A methionine on one of the target's helices sits in the middle of this binding site, with small hydrophobic residues around it, glutamates to one side and a loop to the other. The target is a methoxymalonate biosynthesis protein from Actinomycetes, and the binder is a nanobody. All structures and outcomes described here were computed, and none was measured.

Target sequence: MADDRIRNELRTFVRDRTGIETADGKDLFGQGLISSMFAMELVVYVEETFEVEIVGRDLALDNFRSIDAMATLVGRLRGDDAA

Starting nanobody: QVQLVESGGGLAKPGGSLRLSCVATGTIFLIRPAGWYRQAPGKDRELVAEITRGRITKYADSVKGRFTISRDDAKNAVYLQMSDLKSEDTAVYYCNIIVLTLDGGRFYRNSYWGQGTRVTVSS

Modelled complex:
Amino acid sequence: MADDRIRNELRTFVRDRTGIETADGKDLFGQGLISSMFAMELVVYVEETFEVEIVGRDLALDNFRSIDAMATLVGRLRGDDAA
Amino acid sequence: QVQLVESGGGLAKPGGSLRLSCVATGTIFLIRPAGWYRQAPGKDRELVAEITRGRITKYADSVKGRFTISRDDAKNAVYLQMSDLKSEDTAVYYCNIIVLTLDGGRFYRNSYWGQGTRVTVSS
Repeated sequence: MADDRIRNELRTFVRDRTGIETADGKDLFGQGLISSMFAMELVVYVEETFEVEIVGRDLALDNFRSIDAMATLVGRLRGDDAA
Repeated sequence: QVQLVESGGGLAKPGGSLRLSCVATGTIFLIRPAGWYRQAPGKDRELVAEITRGRITKYADSVKGRFTISRDDAKNAVYLQMSDLKSEDTAVYYCNIIVLTLDGGRFYRNSYWGQGTRVTVSS
């Protein structure tokens, strides 16, 4: 399904950069898992990989706190209106 | 602070080649679009080429097949290889990057432009 593909891409990217498999709901910025530099990389990665434009209120750190949050954001920006 | 240093412009004959370079100083991530624009005398600035961090490229129709954009993220550099130059390519060429910053739980996009490098193509 499209949501499964989004999550798989995100899991792969996070694992490749951190070396750790993380649960989809885990806060990536809690307990020092992710630097602010990596957070900026996540924004770029999500835009390029899923071909979405993230602007305005969507440029909030909370949308990138977990794989769940990013998948929800991508689904909203891409799937309902574009499909 | 981000500073962009453009180079590689100059005089060329029709059919010739030039390679433009844009090197950003400072600790930055190049955000899409990172690219080249140009402005001819009396005209608006127009997109020439852009390249994403994932290396997806987009070209103005007037330069497709003749110009190639590339990037080297380790050097914070963006390049424009110009081949088969024509008189209508005469312009000042500008490098543009967008830098993402994080402050107060929000991301901000900031656009930076170089001072330009002049390309003149004449017989």

Residues are numbered sequentially along each chain, without an antibody numbering scheme. The methionine is the target's M40, and in the starting model the nanobody's CDR3 touched it through L100 and F107. CDR3 also hydrogen-bonded to the target's loop, while CDR2 lay against target residues V44 and E48. Each candidate was made from the best design so far, the baseline, and compared with it. Replacements always refer to the nanobody.

The first candidate, R106→M in CDR3, left predicted binding unchanged. The arginine had donated a hydrogen bond to the backbone of the target's G56, whereas methionine rested against target residues R57, L59 and A60. Elsewhere, the binder's R32 gained a salt bridge to the target's E48, and its L102 lost contact with the target's S36. Gains and losses apparently balanced, and the baseline stayed.

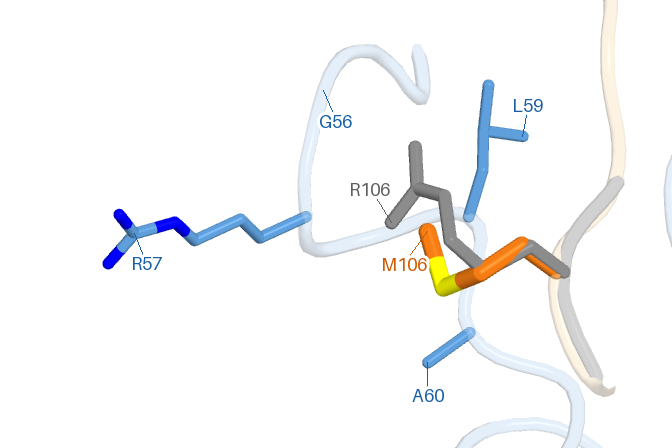
R106→M beside target residues G56, R57, L59 and A60, with the old side chain in gray, the new one in orange and the target's residues in blue. The close-ups each come from a single predicted structure, whose polar contacts are dashed; only those that persist from model to model count as bonds in the text.

With L102→D and F107→V, both in CDR3, predicted binding was far weaker, and the pair was dropped. The leucine had touched the target's S36 and L61, and the phenylalanine had nestled among its A39, M40, V43, L59, A60, L61 and F64. The candidate could not be placed reliably on the target. Adding a charge and shrinking a ring could each be costly on so hydrophobic a surface.

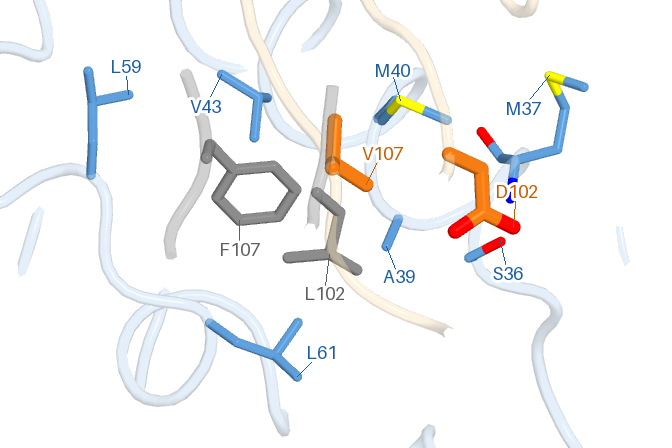
L102→D and F107→V laid onto the earlier design's pose, with target residues including S36, M40, V43 and L61.

R106→K with F107→S greatly reduced predicted binding and was discarded. No dependable binding arrangement emerged, so there were no new contacts to inspect. Lysine keeps arginine's charge, but a small, polar serine offers little to the hydrophobic hollow that phenylalanine had filled. That makes F107→S the likelier cause, though it was not tested alone.

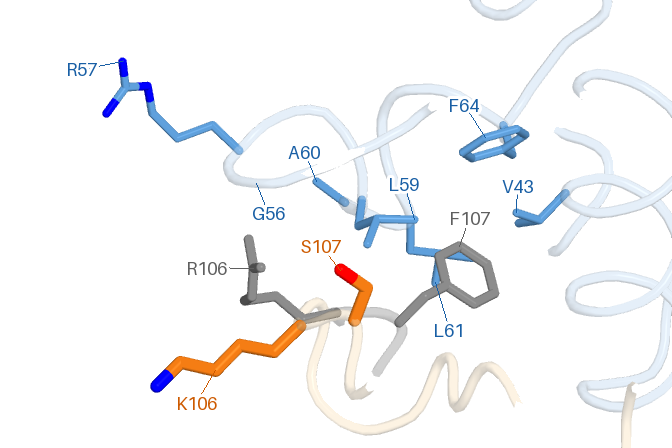
R106→K and F107→S laid onto the earlier design's pose, near target residues including V43, G56, L59 and F64.

The candidate carrying T101→I and F107→W was expected to be a much weaker binder. The binder's T101 had only grazed the target's M40, so most of the contacts at stake belonged to F107. Tryptophan is also aromatic, but its double ring may have been too large for the space. The position of the nanobody became uncertain, and the starting design remained the baseline.

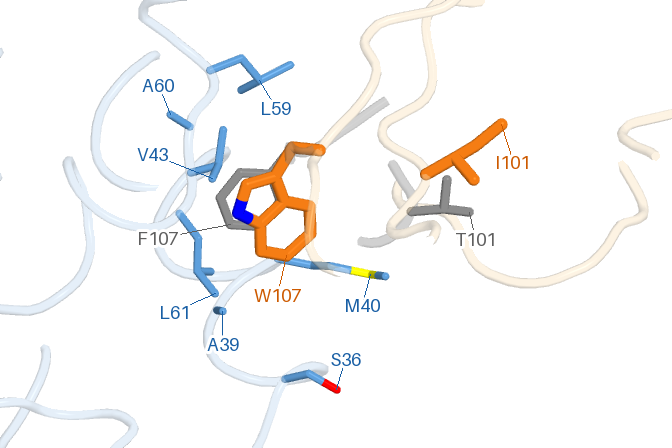
T101→I and F107→W, shown with target residues including A39, M40, V43 and L61.

Next came R32→N in CDR1 and I56→R in CDR2, and predicted affinity increased greatly. The long R32 had only brushed the target's E47 and E48, while the shorter asparagine settled against its V44. The binder's I56 had made no lasting contact, and the arginine replacing it came just within reach of the target's E48. A backbone hydrogen bond between the binder's R53 and that glutamate was lost.

A closer fit at position 32 and a positive charge near an acidic patch may both have helped, but these modest changes do not fully explain so large a gain. The pair entered the baseline together.

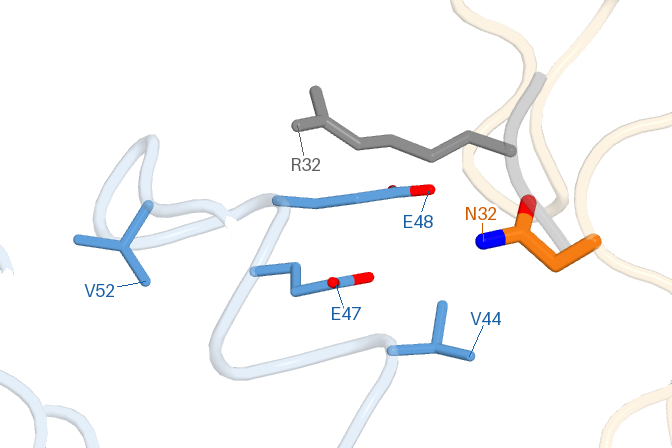
R32→N with target residues V44, E47, E48 and V52.

N32→T combined with L100→I gave weaker predicted binding and was not kept. Threonine preserved the contact with the target's V44 and added a hydrogen bond to its E48, and the binder's L102 picked up the target's M40. However, where leucine at position 100 had spanned the target's M40 and V43, isoleucine touched only M40. Isoleucine branches closer to the backbone, and the lost reach may have outweighed the new contacts.

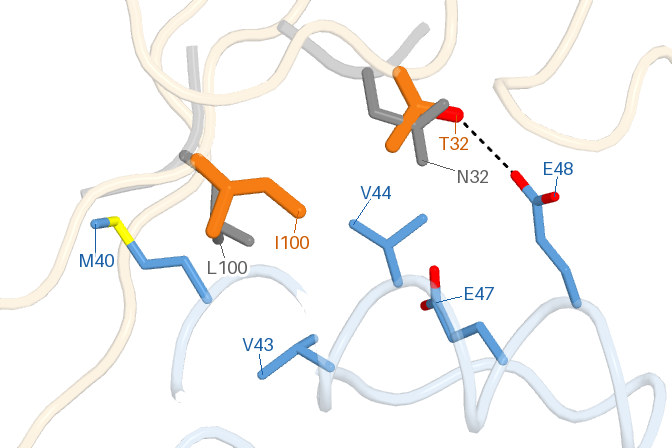
N32→T and L100→I with target residues M40, V43, V44, E47 and E48.

Predicted affinity decreased with T101→A and F107→V, so the baseline held. Alanine skimmed the target's M40 much as threonine had. Valine kept the backbone hydrogen bond to the target's L59 and still touched M40, V43 and L59, but it gave up A39, A60, L61 and F64. Nearby, the binder's R106 traded its hydrogen bond for packing against the target's loop, and L100 lost the target's V43. An underfilled hollow is the most plausible explanation.

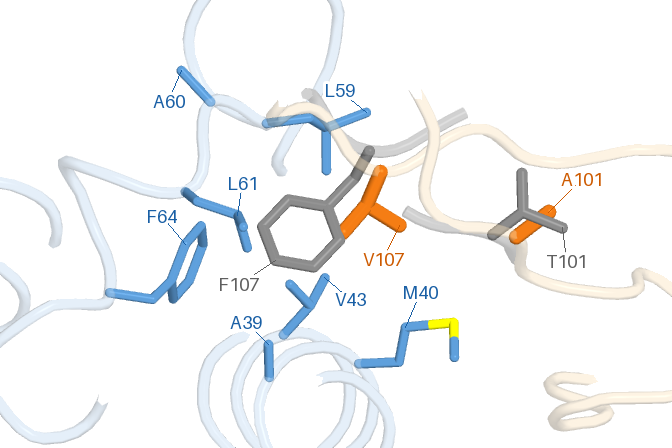
T101→A and F107→V with target residues including M40, V43, L59 and F64.

The CDR2 replacements T52→S and R53→Y improved predicted binding. Serine, like the threonine before it, made only glancing contact with the target's E48. The arginine had hovered near the target's E41, V44 and E48, whereas tyrosine lay against M37, E41 and V44 and hydrogen-bonded to E41. A ring with a hydroxyl suits a helix face that mixes hydrophobic and acidic side chains, so tyrosine probably contributed more, although it was not isolated. Both replacements were carried forward.

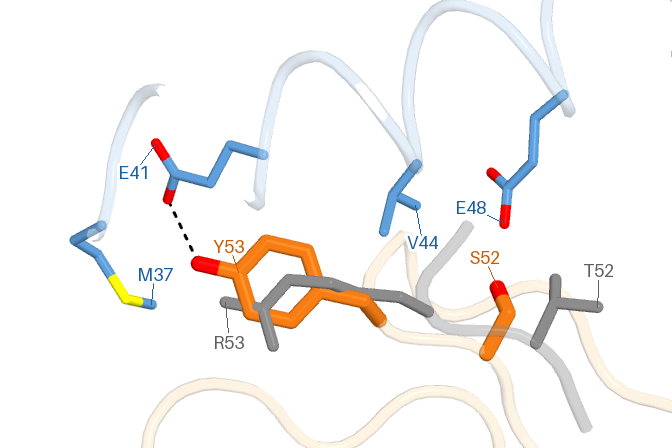
T52→S and R53→Y with target residues M37, E41, V44 and E48.

F107→W on its own made predicted binding far weaker and was rejected. The phenylalanine's snug fit between the target's helix and loop gave way to a complex that could not be modelled with confidence. With no second replacement involved, tryptophan alone was enough to cause the loss. Since smaller residues had also fared poorly here, albeit in pairs, the hollow seems to select for size and shape.

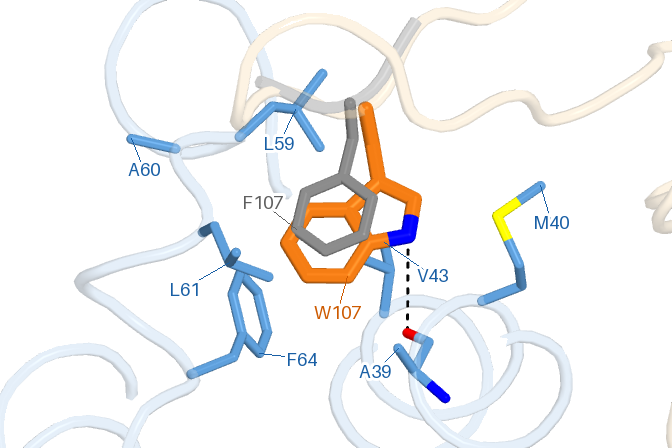
F107→W among target residues A39, M40, V43, L59, A60, L61 and F64.

With T27→G in CDR1, the nanobody was expected to be a stronger binder, and this became the baseline. Neither residue made sustained contact with the target. Elsewhere, the binder's R56 formed a salt bridge to the target's E48, while its F29 loosened from the target's M40 and its Y53 from the target's M37. Glycine allows more backbone conformations and may have let the loops settle differently, but the contacts give no direct explanation.

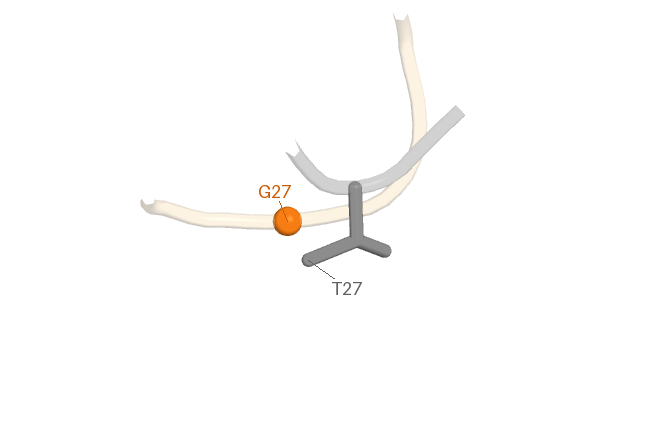
T27→G, with no target residue close enough to be drawn.

N110→S in CDR3 made no difference to predicted affinity and was not adopted. Neither side chain engaged the target, so exchanging one small polar residue for another had little to act on.

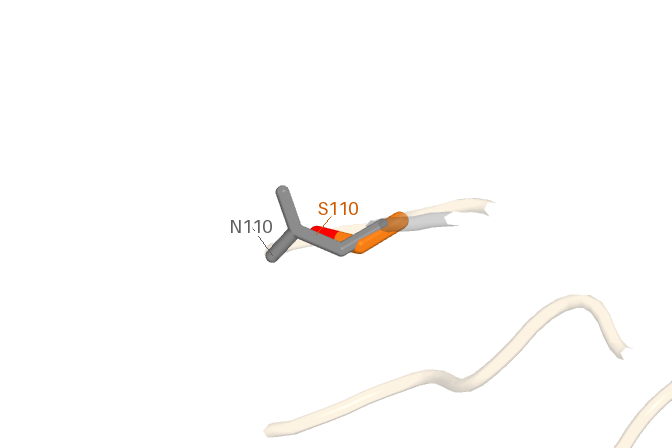
N110→S, with no target residue near enough to show.

Y53→V with R109→P produced a large drop in predicted affinity, and the baseline stayed. Valine touched the target's V44 and E48 but lost tyrosine's hydrogen bond to E41. In CDR3, the binder's R109 had formed a salt bridge with the target's E47 and a hydrogen bond to the backbone of its I54. Proline could make neither and merely leaned on the target's L59. Polar links disappeared at both positions, and proline may also have distorted CDR3.

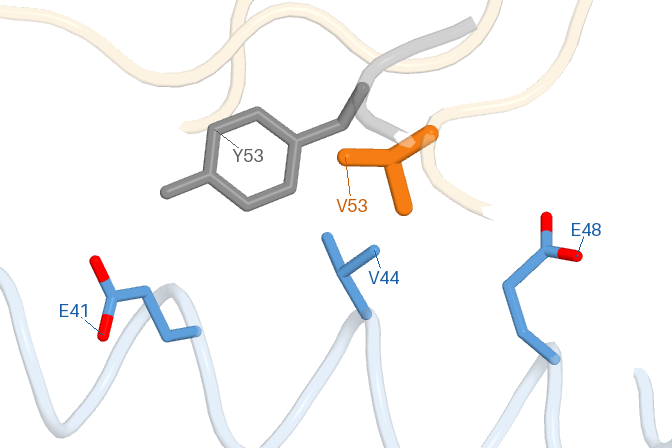
Y53→V with target residues E41, V44 and E48.

Predicted binding was unchanged by Y53→W and R56→L, which were left behind. Tryptophan lost the hydrogen bond to the target's E41 but covered more surface, adding F13 and Y45 to E41 and V44. The binder's backbone at positions 53 and 54 also gained hydrogen bonds to the target's E48, while leucine gave up the salt bridge to that residue. The gains may have offset the losses, and this part of the site evidently had room for a larger ring.

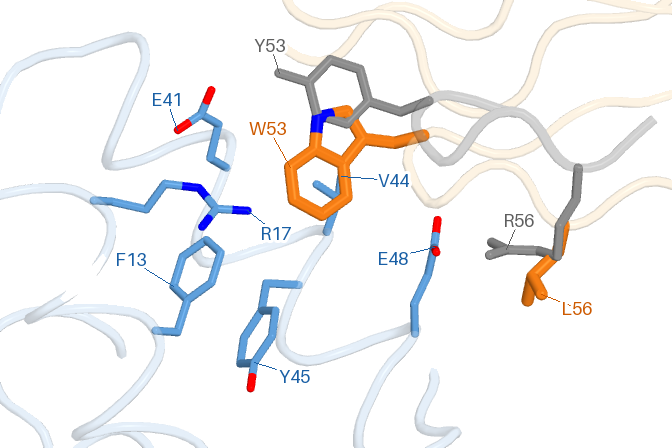
Y53→W and R56→L with target residues F13, R17, E41, V44, Y45 and E48.

For F29→V in CDR1 with T101→Y in CDR3, predicted binding was reduced, and neither was kept. The phenylalanine had lightly touched the target's M37 and M40, and valine sat more firmly against M40 alone. Tyrosine, for all its bulk, remained as marginal to M40 as threonine had been. These contacts do not account for the decrease.

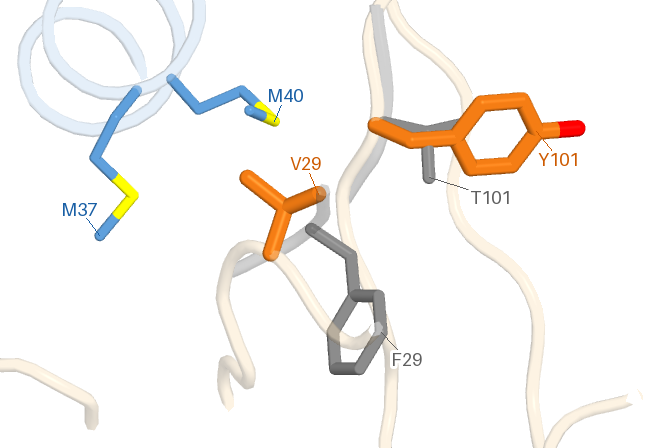
F29→V and T101→Y with target residues M37 and M40.

T101→S left predicted affinity where it was, and the baseline with it. Serine retained the same faint contact with the target's M40, which suggests that threonine's extra methyl group contributed little.

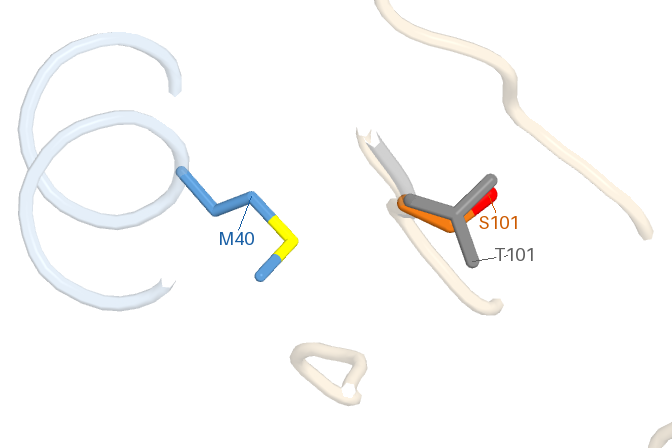
T101→S beside the target's M40.

The candidate with F29→V and L102→P was expected to bind far more weakly and was set aside. Valine again met the target's M40, and the binder's Y53 regained the target's M37. Proline also touched M40, but abandoned leucine's contacts with the target's S36 and L61. Losing those contacts, or constraining the CDR3 backbone, could explain why this pair fared worse than the earlier one containing F29→V.

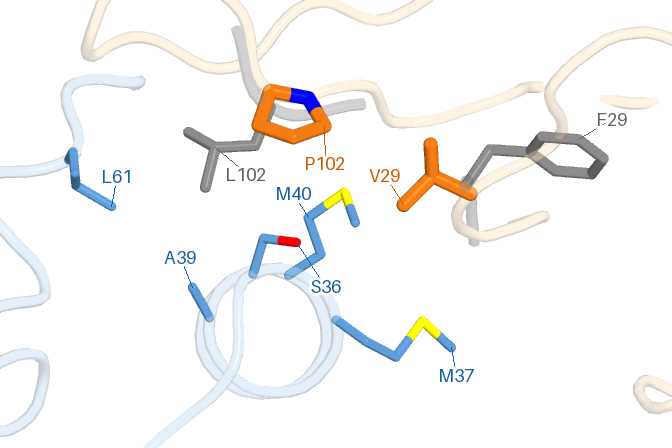
F29→V and L102→P with target residues S36, M37, A39, M40 and L61.

K58→N in CDR2 and R106→L in CDR3 had no clear effect on predicted binding and were not retained. Position 58 stayed clear of the target with either residue. Leucine exchanged arginine's hydrogen bond to the target's G56 for contact with its A60. As with methionine earlier, hydrophobic packing seemed an adequate substitute for that bond.

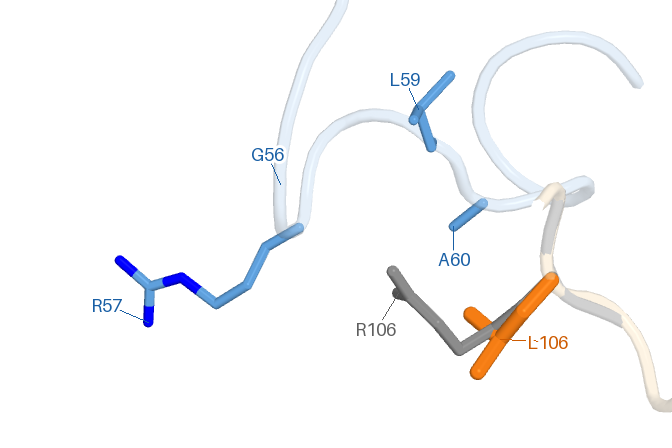
R106→L with target residues G56, R57, L59 and A60.

L30→F in CDR1 together with L100→V in CDR3 sharply lowered predicted affinity and was rejected. Phenylalanine touched the same target residues as leucine, namely M37, M40, E41 and V44. Valine kept the target's M40 but lost V43, just as isoleucine had. New hydrogen bonds from the binder's S52 and R56 to the target's E48 did not compensate. The shorter reach at position 100 is a likely factor, although crowding at position 30 cannot be excluded.

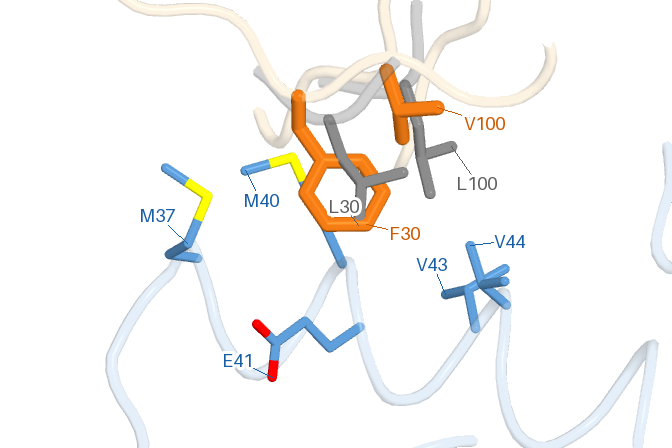
L30→F and L100→V with target residues M37, M40, E41, V43 and V44.

The best design overall carried T27→G, R32→N, T52→S, R53→Y and I56→R, with CDR3 as it began. Its interface was modelled with confidence, and it was expected to be a much stronger binder than the starting nanobody.

Final nanobody: QVQLVESGGGLAKPGGSLRLSCVATGGIFLINPAGWYRQAPGKDRELVAEISYGRRTKYADSVKGRFTISRDDAKNAVYLQMSDLKSEDTAVYYCNIIVLTLDGGRFYRNSYWGQGTRVTVSS

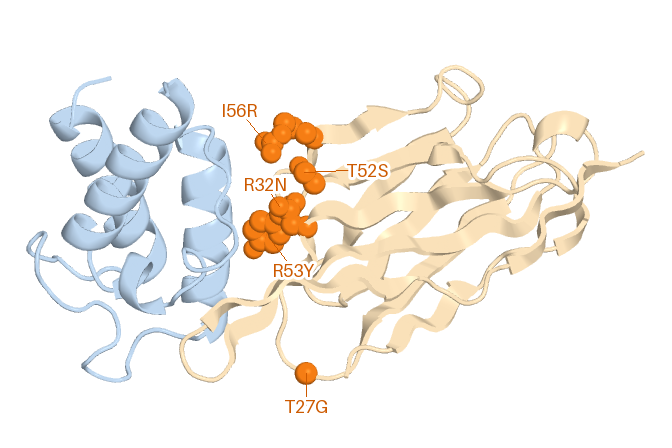
The whole final complex, with the target in pale blue, the binder in pale orange and the side chains that differ from the start as orange spheres.

Against this target, the predictions favor a binder that fills the hydrophobic hollow beside the target's M40 with phenylalanine at position 107, while the backbone at positions 105 and 107 hydrogen-bonds to the target's L61 and L59. Around that ring they favor leucines: L100 spanning the target's M40 and V43, L102 reaching its S36 and L61, and L30 lying along the helix. Every candidate that changed one of these leucines lost predicted affinity, though always with a second replacement present.

On the acidic side, the predictions favor an aromatic residue at binder position 53 over the target's E41 and V44, and R109 paired with the target's E47. The combination of N32 and R56 was also favored, although the salt bridge from R56 to the target's E48 could be given up when tryptophan occupied position 53. Glycine was preferred to threonine at binder position 27, away from the interface, and positions 58, 101, 106 and 110 tolerated at least some variation.

The clearest thing to avoid is tryptophan at position 107. On the evidence of paired replacements, the predictions also disfavor small residues there, isoleucine or valine at 100, aspartate or proline at 102, and proline at 109.